Researcher: The target is an antibiotic biosynthesis monooxygenase from Micromonosporaceae: MAFIQIIEYQTDQPDAVQALADQMRSESEASGTAPRFTTLVRGKDRDKANSYVTIVEFPTYADAEASNDDPQVQAFAAAMQNLATAPPRFLNLDVIDRYPA

The starting antibody Fv, numbered sequentially along each chain, is: VH: EVQLVESGPALVKPTQTLTLTCSFSGFSLSSGIVPASWIRQPPGKALEWLALIQIQPDDDYITYSSSLKTRLTISKDTSKSQVVLTMTNMDPVDTATYYCARTKNYPVNGSYYFDLWGRGTLVTVSS VL: QPVLTQPPSASGTPGQRVTISCSGSSSNIGYYGVSWYQQVPGTAPKLLIYGNDKRPSGVPDRFSGSKSATSASLAISGLQSEDEADYYCAALDDSGKQGIVFGGGTKLTVL

Modeller: Every structure and outcome here is a computed prediction, with no experiment to confirm it.

Researcher: What does light-chain Y31->P do in CDR-L1?

Modeller: Predicted affinity is lower, so the starting design remains the parent. Tyrosine lies against target R89 and L91, on a strand, whereas proline reaches only R89. Light-chain S26 gains a backbone hydrogen bond to R89, which apparently cannot make up for uncovering the hydrophobic L91.

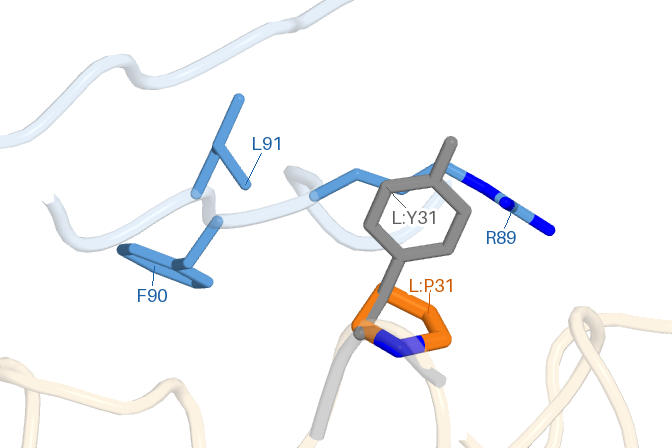
Light-chain Y31->P beside target R89, F90 and L91, with the old side chain gray, the new one orange and the target blue. Dashes in these pictures mark polar contacts in a single prediction; only those that persist from model to model count as bonds in the text.

Researcher: And heavy-chain Y61->Q in CDR-H2, together with Y112->S in CDR-H3?

Modeller: Predicted affinity decreases sharply, and the pair is dropped. Heavy-chain Y61 rests against target Q81 and N82, and Y112 hydrogen-bonds to Q81. Glutamine keeps only N82, and serine makes no consistent contact. Heavy-chain D59 also loses its backbone bond to N82. The hold on this helix seems to loosen, though neither edit can be blamed alone.

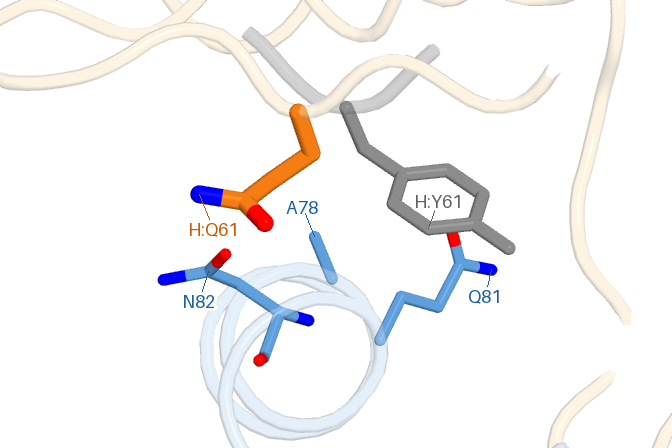
Heavy-chain Y61->Q near target A78, Q81 and N82.

Researcher: What about heavy-chain Y112->N by itself?

Modeller: Predicted binding is essentially unchanged, and the parent stays. Asparagine gives up the hydrogen bond to target Q81, so that bond looks dispensable while heavy-chain Y61 is present.

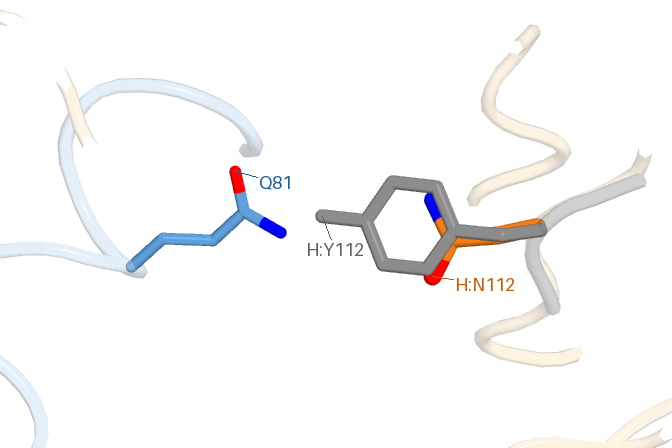
Heavy-chain Y112->N near target Q81.

Researcher: How does heavy-chain P107->A in CDR-H3 fare with light-chain Y31->L?

Modeller: The design is predicted to bind far more weakly and is set aside. In the parent, the proline sits against target N68, Q74 and A77, and the tyrosine against R89 and L91. The edited complex cannot be placed reliably, so there are no new contacts to interpret.

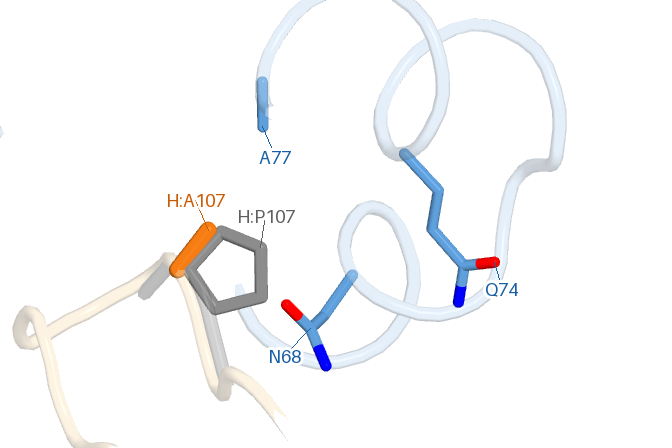
Heavy-chain P107->A near target N68, Q74 and A77.

Researcher: The next round combines heavy-chain D59->N in CDR-H2 and N105->F in CDR-H3.

Modeller: Predicted affinity increases, and this becomes the parent. Position 59 keeps its backbone hydrogen bond to target N82 while shedding its charge. N105 only grazes target N68, Q74 and A77, but F105 settles against A77 and makes a backbone hydrogen bond to Q74. A nonpolar ring plausibly suits that alanine surface, although the two edits are not separated.

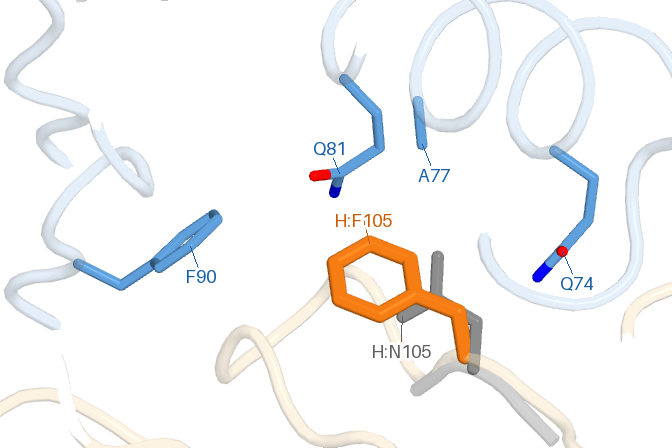
Heavy-chain N105->F among target Q74, A77, Q81 and F90.

Researcher: What follows from heavy-chain Y113->F, also in CDR-H3?

Modeller: Predicted binding is improved, and the edit is carried forward. Neither ring holds a lasting contact with the target, so removing the hydroxyl presumably acts indirectly. Heavy-chain Y106 switches its hydrogen bond from target E65 to D69, and heavy-chain Q56 and P107 gain contact with target A78 and A77, respectively.

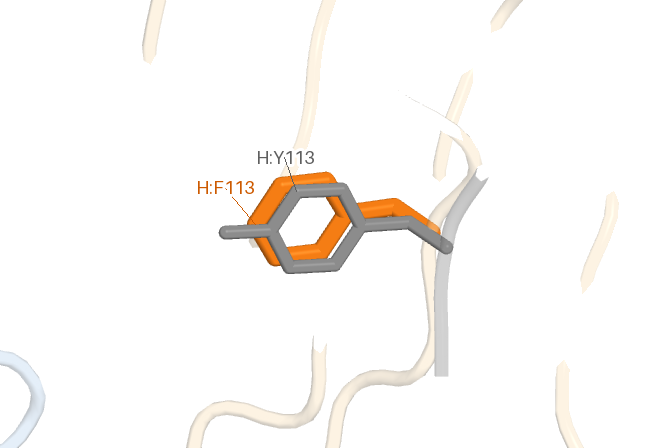
Heavy-chain Y113->F, with no target residue near enough to draw.

Researcher: And heavy-chain D60->S in CDR-H2?

Modeller: Predicted affinity is much lower, so aspartate stays. It merely brushes target N82, and serine has no regular contact. However, heavy-chain I33 comes away from target A75 and A78, and heavy-chain Q56 from A78. The aspartate may support the loop arrangement that covers those alanines.

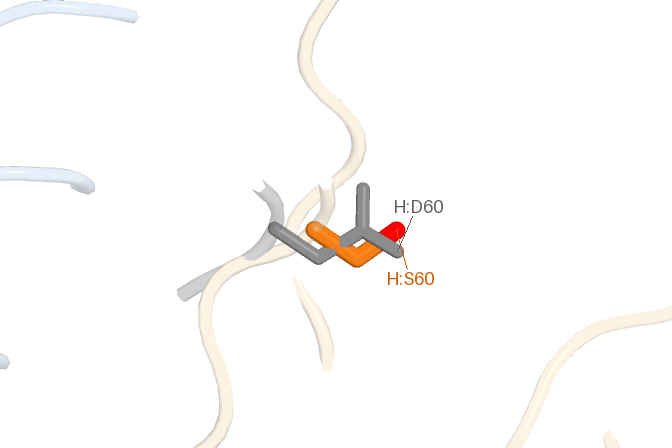
Heavy-chain D60->S, with the old binder overlaid on the new pose and no target residue near enough to draw.

Researcher: What happens with heavy-chain G110->R in CDR-H3 plus light-chain D94->N in CDR-L3?

Modeller: Predicted affinity holds about level, and neither edit is kept. Arginine lies against target F90, which glycine hardly reaches. Asparagine still meets target P87 but, being neutral, loses the salt bridge to R89. Light-chain Y32 also lets go of target P88. Gains and losses may cancel.

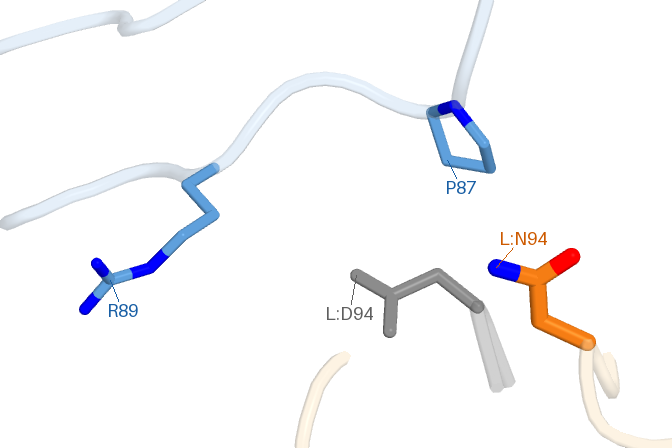
Light-chain D94->N beside target P87 and R89.

Researcher: How about light-chain D53->E in CDR-L2 with L92->F in CDR-L3?

Modeller: Predicted binding is much the same, leaving the parent in place. Glutamate, like aspartate, puts a negative charge near target E65, so any repulsion probably persists. Phenylalanine offers target P87 a nonpolar surface, as leucine already does.

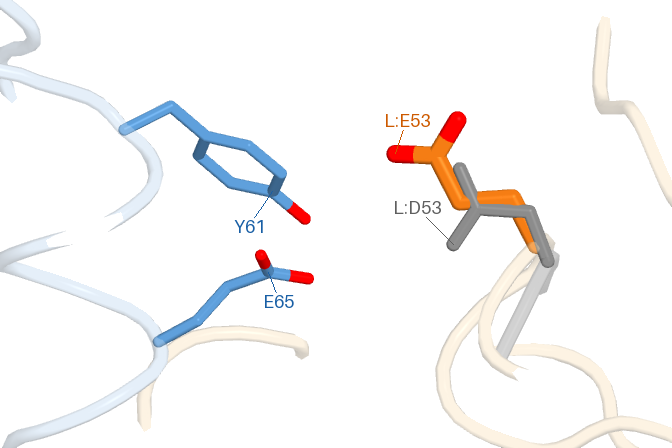
Light-chain D53->E near target Y61 and E65.

Researcher: What does heavy-chain P107->V give?

Modeller: Predicted affinity is far higher, making this the new parent. Proline at this stage touches target A77 and has a backbone hydrogen bond to Q5. Valine keeps that bond, adds one to target N68, and nestles against N68 and V73. Unlike proline, it has a backbone NH to donate, and its branched side chain probably fits this spot better. Elsewhere, light-chain Y31 gains a backbone-to-backbone bond with target F90, and heavy-chain Q54 trades its bond to target Q81 for one to the A78 backbone.

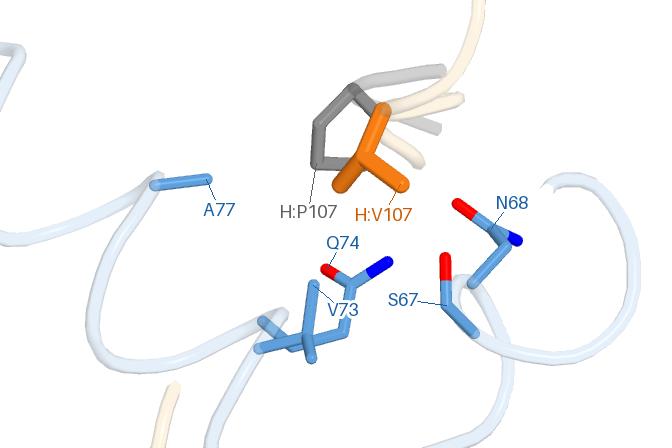
Heavy-chain P107->V among target S67, N68, V73, Q74 and A77.

Researcher: And its neighbour, heavy-chain Y106->K?

Modeller: Predicted binding is greatly reduced, and tyrosine is retained. Both residues lie against target N68, and lysine adds a salt bridge to D69. But heavy-chain F105 loses its backbone bond to target Q74, and V107 its packing against N68. The ring may seat the loop in a way that a flexible, charged side chain cannot.

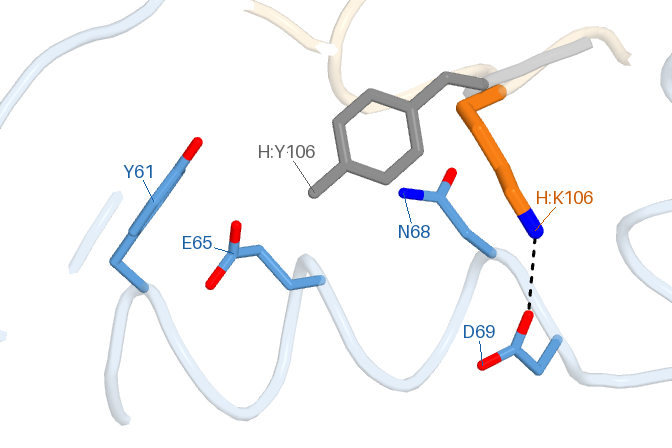
Heavy-chain Y106->K near target Y61, E65, N68 and D69.

Researcher: Further along that loop, what about heavy-chain N109->M?

Modeller: The design is predicted to bind more weakly, so the parent stands. Asparagine skims target F90 and N92, and methionine adds only a faint touch on target Y61. Meanwhile, the bonds from heavy-chain V107 to target Q5 and from light-chain Y31 to target F90 disappear. The longer side chain may disturb the fit along the strands.

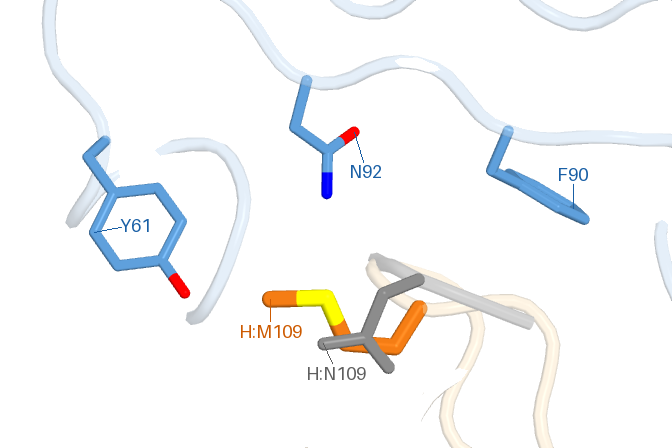
Heavy-chain N109->M near target Y61, F90 and N92.

Researcher: What is the effect of heavy-chain Y61->H?

Modeller: Predicted affinity is about the same, and the edit is not adopted. Histidine preserves the packing against target Q81 and N82 and adds a hydrogen bond to N82. Either flat ring seems adequate against these amides.

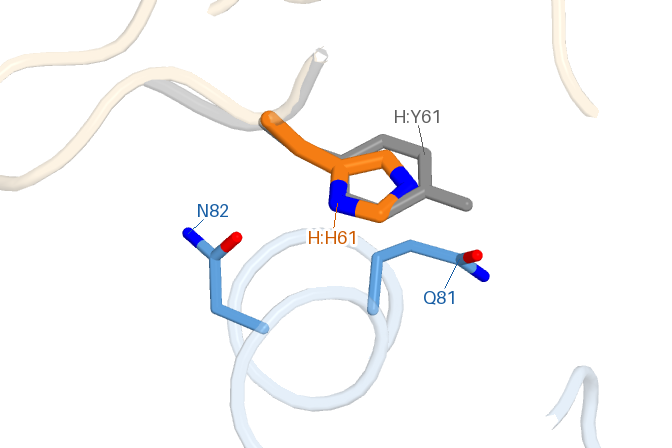
Heavy-chain Y61->H beside target Q81 and N82.

Researcher: And heavy-chain Q56->Y in CDR-H2?

Modeller: Predicted affinity decreases, so glutamine remains. It has only glancing contact with target A78, A79 and N82, whereas tyrosine covers Q74, A75 and A78 and bonds to the Q74 backbone. Yet heavy-chain I33 loses both alanines, and Q54 its bond to A78. The ring appears to displace useful contacts.

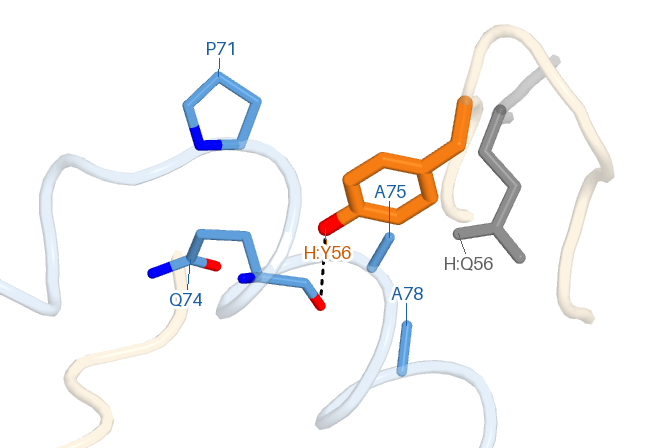
Heavy-chain Q56->Y near target P71, Q74, A75 and A78, with the old binder overlaid on the new pose.

Researcher: In the same loop, how does heavy-chain Q54->M fare?

Modeller: Predicted binding is effectively unchanged, and so is the parent. Methionine cannot make glutamine's hydrogen bond to the target A78 backbone, but it stays against A78 and extends to Q81. The extra packing may offset the lost bond.

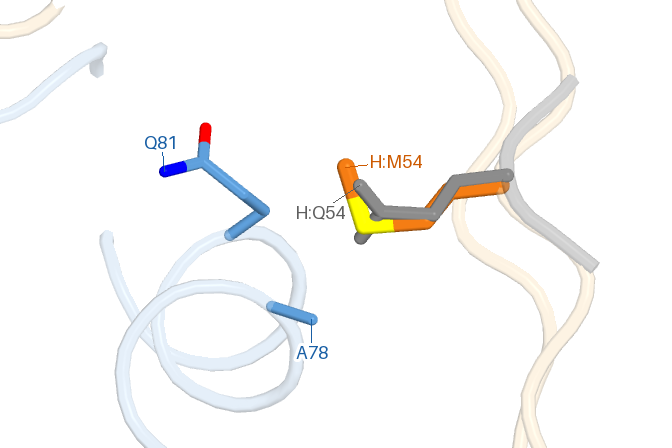
Heavy-chain Q54->M beside target A78 and Q81.

Researcher: What about light-chain Y31->Q?

Modeller: Predicted affinity is lower, and the edit is discarded. Glutamine hydrogen-bonds to target R89 and the F90 backbone but, like proline earlier, loses L91. Heavy-chain V107 also loses its bond to target Q5. Polar bonds seem a poor substitute for a ring spanning R89 and L91.

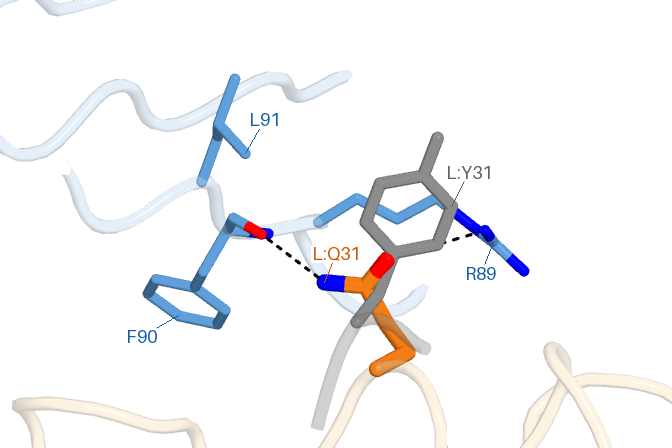
Light-chain Y31->Q beside target R89, F90 and L91.

Researcher: Which design comes out best overall?

Modeller: The one carrying heavy-chain D59->N, N105->F, P107->V and Y113->F. It is predicted to bind far more tightly than the start, with a confidently modelled interface.

Its sequence is: VH: EVQLVESGPALVKPTQTLTLTCSFSGFSLSSGIVPASWIRQPPGKALEWLALIQIQPDNDYITYSSSLKTRLTISKDTSKSQVVLTMTNMDPVDTATYYCARTKFYVVNGSYFFDLWGRGTLVTVSS VL: QPVLTQPPSASGTPGQRVTISCSGSSSNIGYYGVSWYQQVPGTAPKLLIYGNDKRPSGVPDRFSGSKSATSASLAISGLQSEDEADYYCAALDDSGKQGIVFGGGTKLTVL

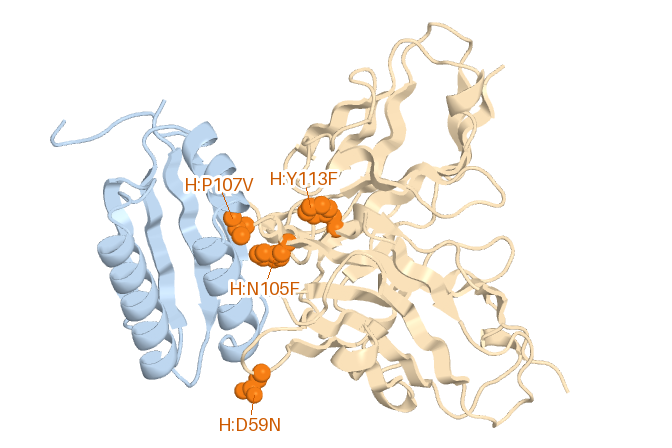
The whole final complex, with the target pale blue, the binder pale orange and side chains that differ from the start as orange spheres.

Researcher: So what does this target want from a binder?

Modeller: The predictions favor a CDR-H3 that bridges the target's helices and strands. That means a ring at heavy-chain 106 against target N68, valine at 107 against N68 and V73, and backbone bonds from 107 and 108 to target Q5, N68 and N92. Phenylalanine suits heavy-chain 113, and also 105, against target A77 and F90, though that edit appears only alongside D59->N.

On the helix, they favor heavy-chain I33 over target A75 and A78, and tyrosine or histidine at heavy-chain 61 against target Q81 and N82. Light-chain Y31 and Y32 cover the target from P87 to L91, and light-chain K54 and D94 pair with target E65 and R89, although the D94 bridge may be expendable.

The edits to avoid are those that uncover target L91, put lysine at heavy-chain 106, add bulk at heavy-chain 56 or 109, or trade heavy-chain D60 for serine. A new hydrogen bond or salt bridge is not predicted to help when the surrounding fit suffers.